Q: The target is a NIL domain-containing protein from Chloroflexota.

Target sequence: MVTRNLRLNYPPTLAGRPVLQELIRSFELKVNLRQAHITLEEGWLEASVEGDPREIARAIAWLESEGVKVDQLGET

Starting nanobody, numbered sequentially along its chain: QVQLQESGGGLVQPGGSLRLSCAASGTLSDIDVLGWYRQAPGKERELVASITLSGRTNYAESVEGRFTISRDNVKNTLYLQMNSLKPEDTAMYYCRDVERNSWGQGTQVTVSS

The two are predicted to dock like this:
Amino acid sequence: MVTRNLRLNYPPTLAGRPVLQELIRSFELKVNLRQAHITLEEGWLEASVEGDPREIARAIAWLESEGVKVDQLGET
Amino acid sequence: QVQLQESGGGLVQPGGSLRLSCAASGTLSDIDVLGWYRQAPGKERELVASITLSGRTNYAESVEGRFTISRDNVKNTLYLQMNSLKPEDTAMYYCRDVERNSWGQGTQVTVSS
């Protein structure tokens, strides 16, 4: 089990879509939200995710397939 | 430690096909999630397709039905078959080990009449 710090950057086309809820429900990860900036025109979240490294990688790939830009900020 | 090297890019006419390859210097079966990404001039790098060790795939909506990702863990190679290419597919294409956040150097694909 590892913890990774991520920044999720939403394009305007994803405004109003519950991406965080879908992430939490679709993957076996503990998600701790640290900061968020969500408007109708832009959005980003900074969160730590804790879980199996392979599950984290699957979640990142899924997020990116949906149009979310994911910056990996490091491990704790 | 795995190093990745892309090949197979080139110039092709709209409607044409290309097959990209990504050779790994290490054992590919140690990497669960592999992906192809692309970056057009002046744009951010975006996911094109990903594949897991078990064979589960994800595709960007813009390429679904036209592109096919596959992996050959015996040959340590990741592939991207690109059919029905459009000018908007023009970009530098990269392979990535998603788990380790490691990238190849890229191969250029240009779709132009």

A: All structures and outcomes here are computed predictions, not measurements.

Q: What does V98->F in the nanobody's CDR3 do?

A: Computed binding stays about level, so the starting design remains the baseline. Neither version has a reliable placement on the target, leaving no contacts to interpret.

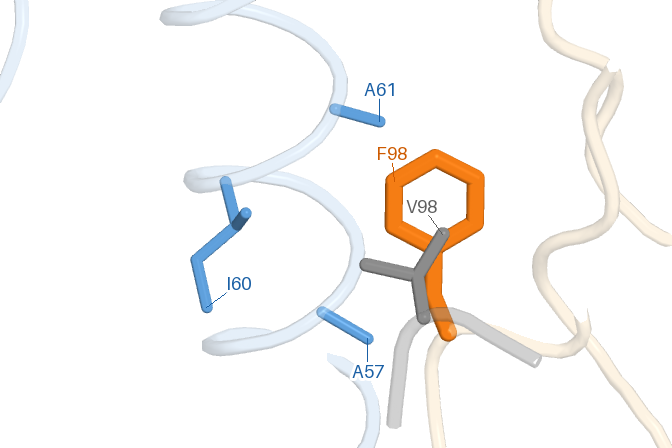
V98->F near target A57, I60 and A61, with the old side chain gray, the new one orange and target residues blue. In every panel, a dashed line is a polar contact in that particular model; the text follows the consensus of the predictions, so the two can differ.

Q: And its neighbor, E99->D?

A: That variant ranks lower. The side chain shortens and keeps its charge, but the binding position is still uncertain and the drop is unexplained.

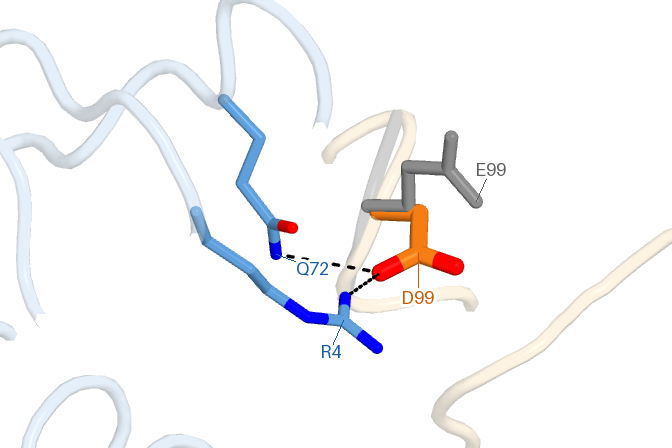
E99->D near target R4 and Q72, with the old binder overlaid on the new pose.

Q: What about V33->I in CDR1 with S50->R, T52->V and Y59->T in CDR2?

A: Predicted affinity falls. The set adds a positive charge and removes an aromatic ring, but no single mutation can be blamed.

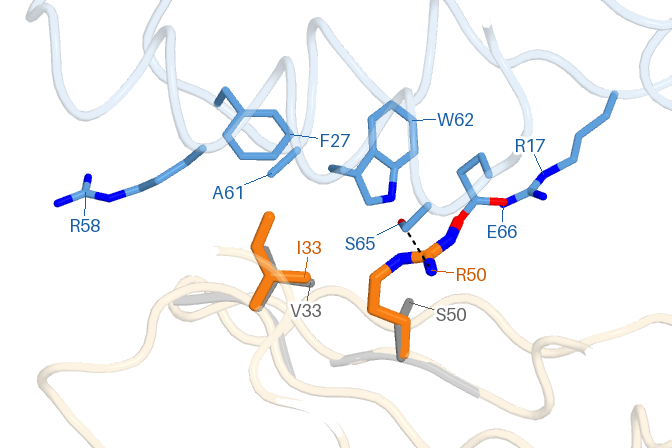
V33->I and S50->R near target R58, W62 and E66, overlaid in the new pose.

Q: Suppose the charge at 99 is reversed, with E99->K?

A: Computed binding goes down. Like aspartate, lysine here leaves the nanobody without a defined position.

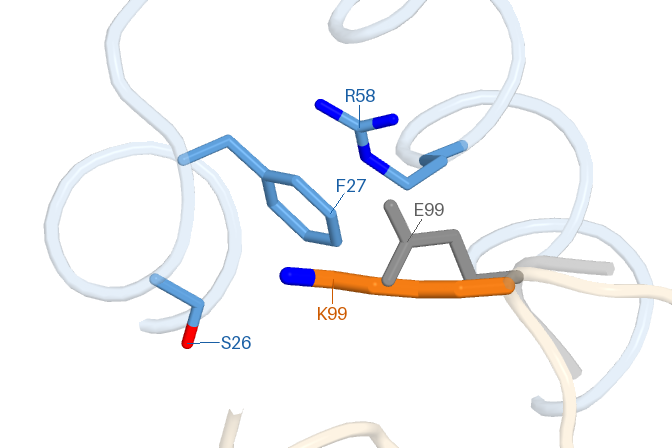
E99->K near target S26, F27 and R58, overlaid in the new pose.

Q: How does D32->Y in CDR1 fare?

A: It is expected to reduce affinity. An aromatic ring replaces an acid, though there are no dependable contacts to show why that matters.

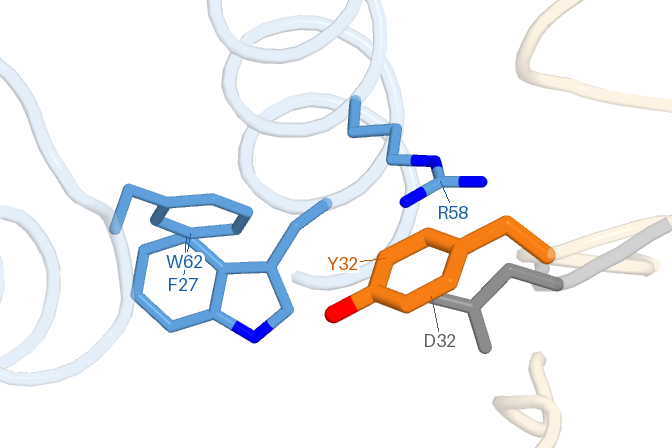
D32->Y near target F27, R58 and W62, overlaid in the new pose.

Q: And V33->E beside it?

A: The modelled interaction gets weaker. A small hydrophobic residue becomes charged, with the docking unresolved before and after.

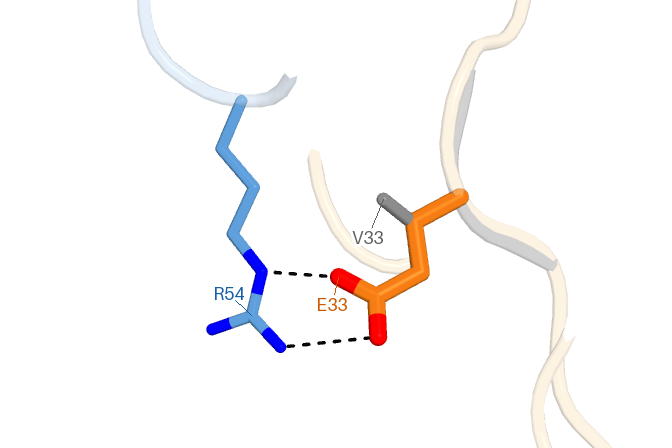
V33->E near target R54, overlaid in the new pose.

Q: What comes of pairing T52->V with Y59->W?

A: Predicted affinity is essentially unchanged. The more hydrophobic CDR2 does not settle the complex, and the starting design is still the baseline.

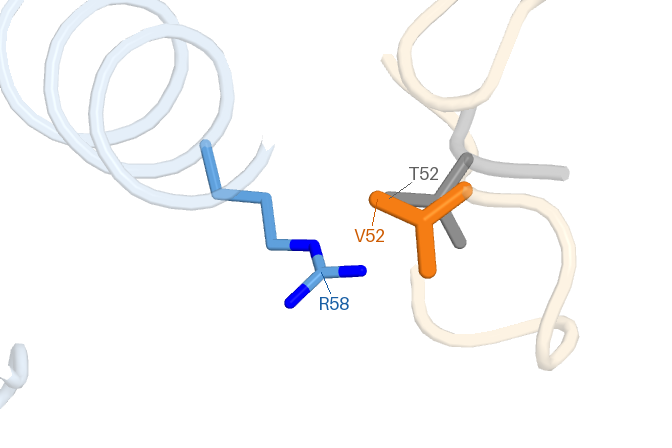
T52->V near target R58.

Q: What about T52->Q?

A: This variant ranks higher and becomes the baseline. The nanobody now has a defined position, with its Q52 against R58 on a target helix. Glutamine is longer than threonine or valine, so reach may be what helps.

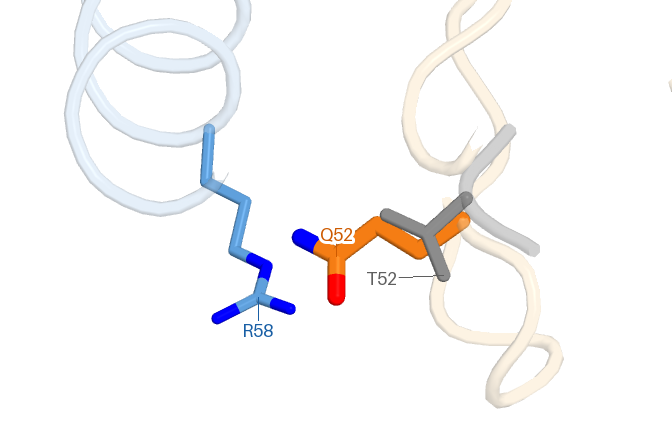
T52->Q near target R58.

Q: What happens with D32->E on that background?

A: Predicted affinity rises, and the mutation is kept. Binder D32 already touches target R54 and forms a salt bridge with target R58. E32 preserves both and also lies against R58, while binder E99 gains contact with target A57. The extra methylene plausibly fits the acid better against these arginines.

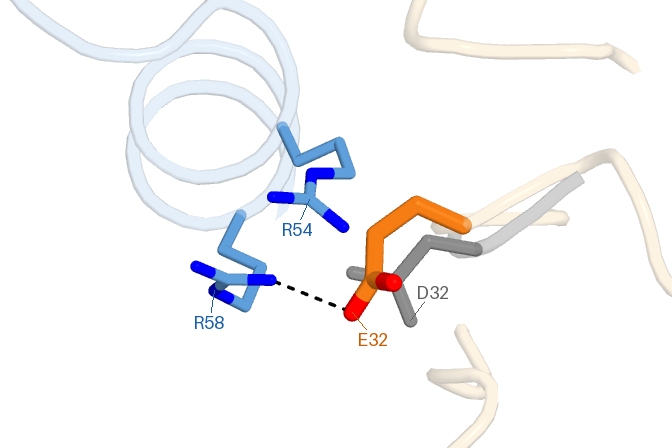
D32->E near target R54 and R58.

Q: And E32->D, V33->I, L53->F and N101->D together?

A: Computed binding goes down sharply, and the placement becomes unreliable. In the baseline, binder V33 rests on target A57 and R58, binder N101 grazes target Q72, and binder L53 has no consistent partner. Undoing the favorable E32 probably contributes, but the effects cannot be separated.

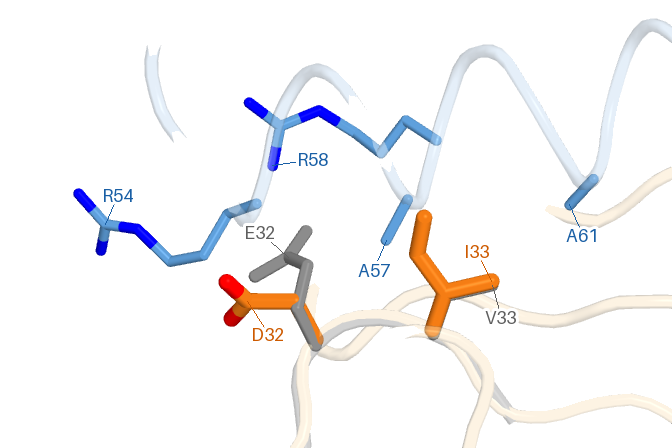
V33->I and E32->D overlaid on the earlier pose, near target R54, A57, R58 and A61.

Q: What does R96->Y do in CDR3?

A: The modelled interaction gets weaker. Binder R96 forms a salt bridge with target E64, which tyrosine trades for a hydrogen bond to target Q72. Binder V98 and N101 also engage Q72 and binder N58 reaches target S65, while binder L47 leaves target A61. The additions apparently do not repay the lost charge pair.

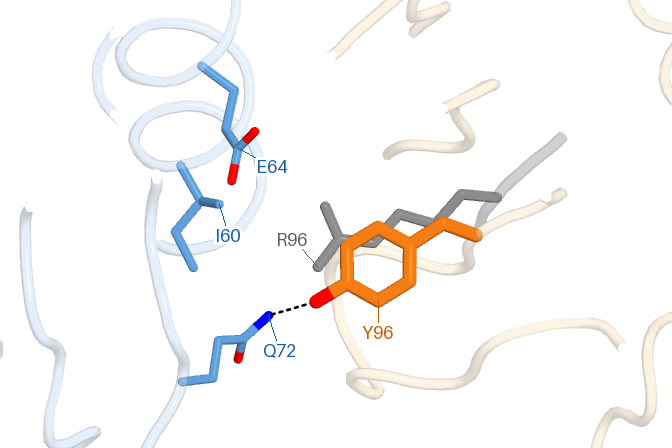
R96->Y near target I60, E64 and Q72.

Q: How about N58->F in CDR2 with E99->Y?

A: Computed binding goes up, making this the baseline. Binder E99 touched only target A57; Y99 lies against target R4, P53, I56 and A57 and hydrogen-bonds to R4 and E75. Binder position 58 moves from target W62 to S65.

Elsewhere, binder E32 and V33 add helix contacts and the V98 backbone bonds to target Q72, although framework residues Y37 and L47 lose contacts. Tyrosine seems suited to this partly nonpolar, partly polar patch, but the gain belongs to the pair.

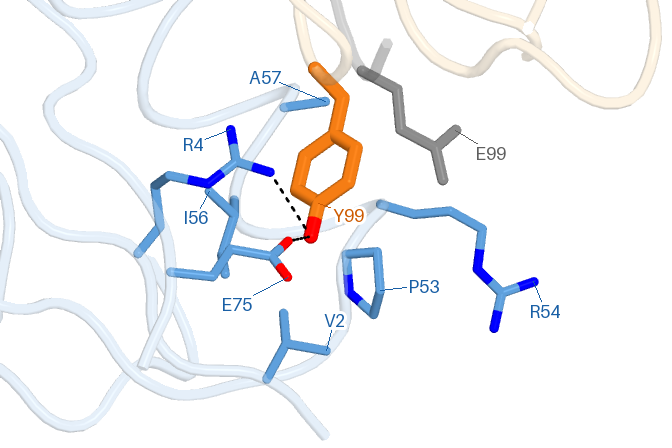
E99->Y near target R4, P53, I56, A57 and E75.

Q: What follows from E32->Q with Y99->D?

A: Predicted affinity falls steeply, and no clear binding arrangement survives. Glutamine cannot keep the salt bridge to target R58, and aspartate lacks the ring that covered the patch around target I56. Either loss, or both, could be responsible.

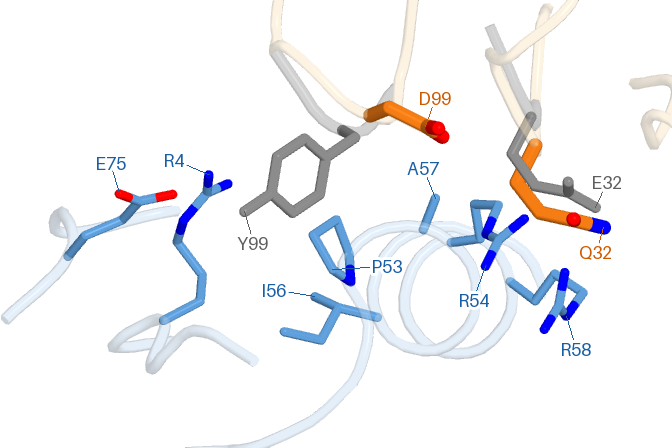
Y99->D and E32->Q overlaid on the earlier pose, near target R4, I56, R54 and R58.

Q: And F58->G alone?

A: It ranks lower. Binder F58 leans on target S65, whereas glycine makes no lasting contact. Binder L47 picks up S65, but binder E32 and V33 lose target A57 and A61, respectively. The ring may therefore help seat CDR1, or glycine may loosen the backbone.

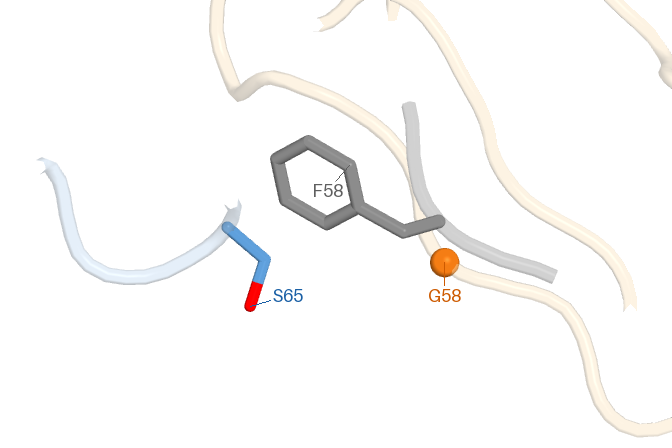
F58->G near target S65.

Q: What about R56->K combined with V98->F?

A: The modelled interaction gets much weaker, and the nanobody shifts. Binder V98 contacted target I60 and Q72; F98 instead sits on target A61, E64 and S65. Binder R56 had no steady partner, while K56 pairs with target E66 but approaches the like-charged target R17.

Binder S50 and F58 find new contacts, but CDR1 loses its packing against target R54 and A57. The ring may be too bulky for valine's place, though V98->F alone was neutral in the unsettled starting design, and K56 may share the blame.

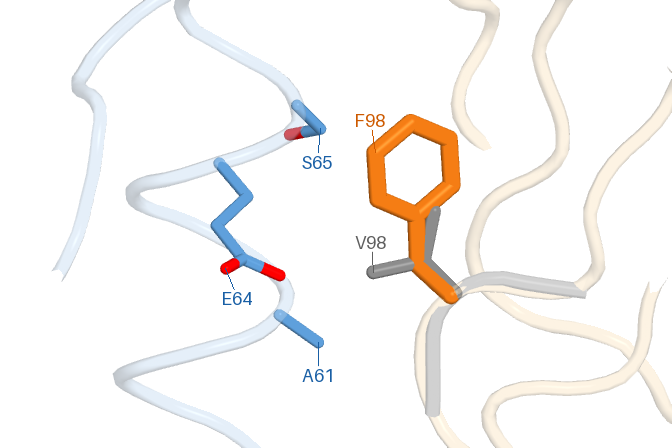
V98->F near target A61, E64 and S65, overlaid in the new pose.

Q: How do E32->L and V98->T fare together?

A: They are expected to reduce affinity greatly, and the complex loses its defined geometry. Leucine removes the charge facing target R58, and threonine puts a hydroxyl where valine met the nonpolar target I60. Both are plausible costs, but neither is isolated.

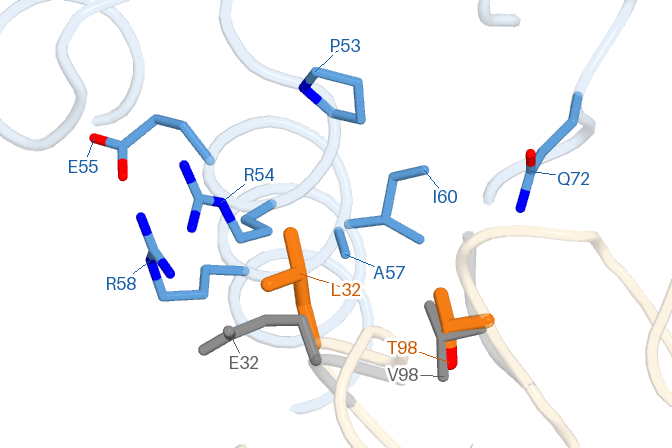
E32->L and V98->T overlaid on the earlier pose, near target R54, R58, I60 and Q72.

Q: What does R96->Q do?

A: Computed binding goes down a long way, with no trustworthy placement left. Glutamine, like tyrosine, cannot form the salt bridge with target E64. Both single mutations rank below arginine, which suggests that the positive charge matters.

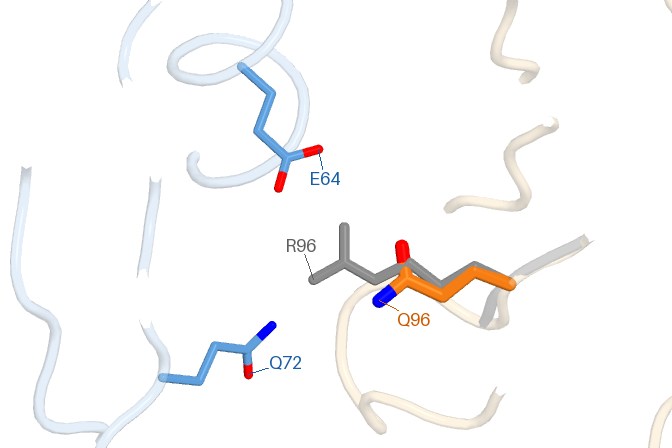
R96->Q overlaid on the earlier pose, near target E64 and Q72.

Q: What about L28->I, Q52->Y, S54->D and N101->F?

A: Predicted affinity rises, and all four enter the baseline. Binder N101 touched only target Q72, whereas F101 spreads across target L6, I60, V70, D71 and Q72, where helix meets strands. Binder Y52 keeps target R58 and adds A61. Binder positions 28 and 54 have no regular contact before or after.

Binder Y37, R45 and V98 gain contacts with target E64, K69 and A61, respectively, while the hydrogen bonds from binder V98 to target Q72 and binder Y99 to target E75 disappear. Covering hydrophobic surface with F101 is a likely contributor, but it is not tested alone.

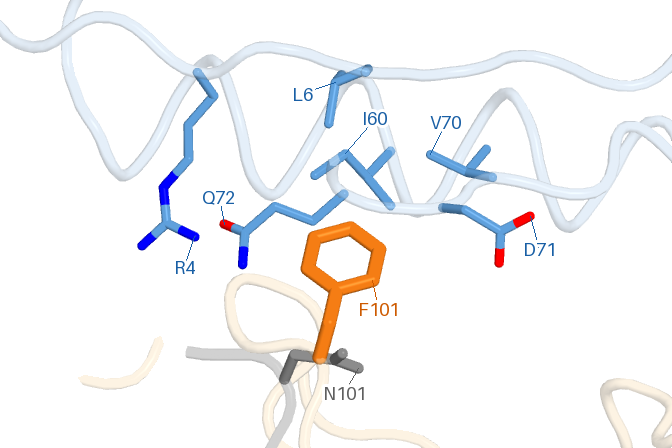
N101->F near target L6, I60, V70, D71 and Q72.

Q: And V33->E on this baseline?

A: The variant ranks far lower and no longer docks in a definite way. Binder V33 nestles against target A57, R58 and A61. Despite the nearby arginine, glutamate probably puts too much length and charge against the two alanines, in keeping with its lower rank in the starting design.

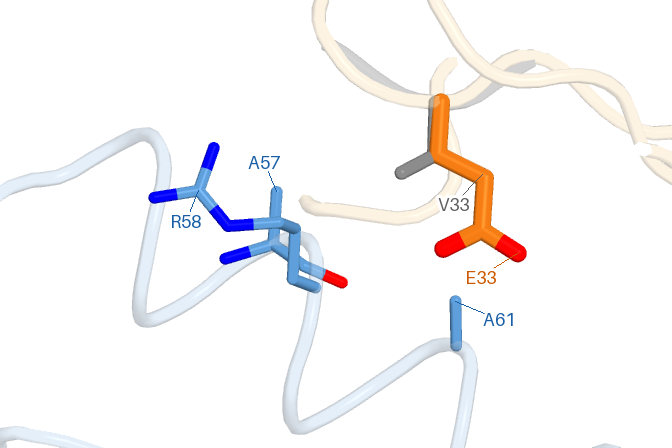
V33->E overlaid on the earlier pose, near target A57, R58 and A61.

Q: Which design comes out best overall?

A: The one carrying L28->I, D32->E, T52->Y, S54->D, N58->F, E99->Y and N101->F. It ranks far higher than the start, and its interface is predicted with confidence.

Its sequence: QVQLQESGGGLVQPGGSLRLSCAASGTISDIEVLGWYRQAPGKERELVASIYLDGRTFYAESVEGRFTISRDNVKNTLYLQMNSLKPEDTAMYYCRDVYRFSWGQGTQVTVSS

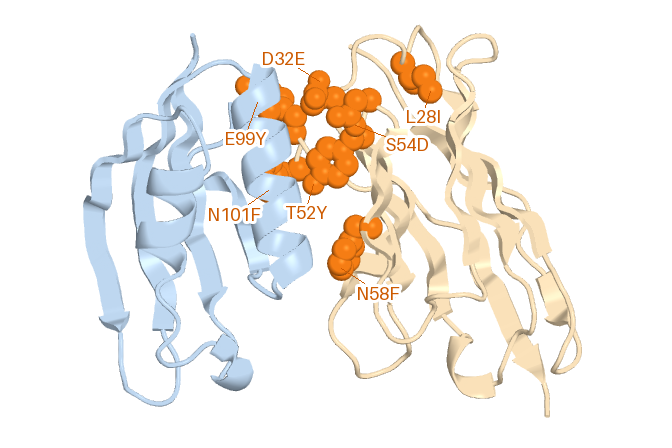
The final complex, with the target pale blue, the binder pale orange and side chains that differ from the start as orange spheres.

Q: What does this target want from a binder?

A: The predictions favor complementary charges around a nonpolar center. Binder E32 pairs with target R58 and binder R96 with target E64, both supported by single mutations. Framework E44 also pairs with target K69, though its contribution is untested. In the center, compact valines at binder 33 and 98 cover target A57, I60 and A61.

Aromatic side chains are favored around them: binder Y99 by target R4 and I56, binder F101 by target L6, I60 and V70, and binder Y52 and F58 along the helix. Of these, only F58 has support from a single mutation.

The predictions argue against removing the positive charge at binder 96, placing an acid at 33 or putting glycine at 58. Less directly, they also disfavor a neutral residue at 32, a bulky or polar one at 98, and losing the ring at 99.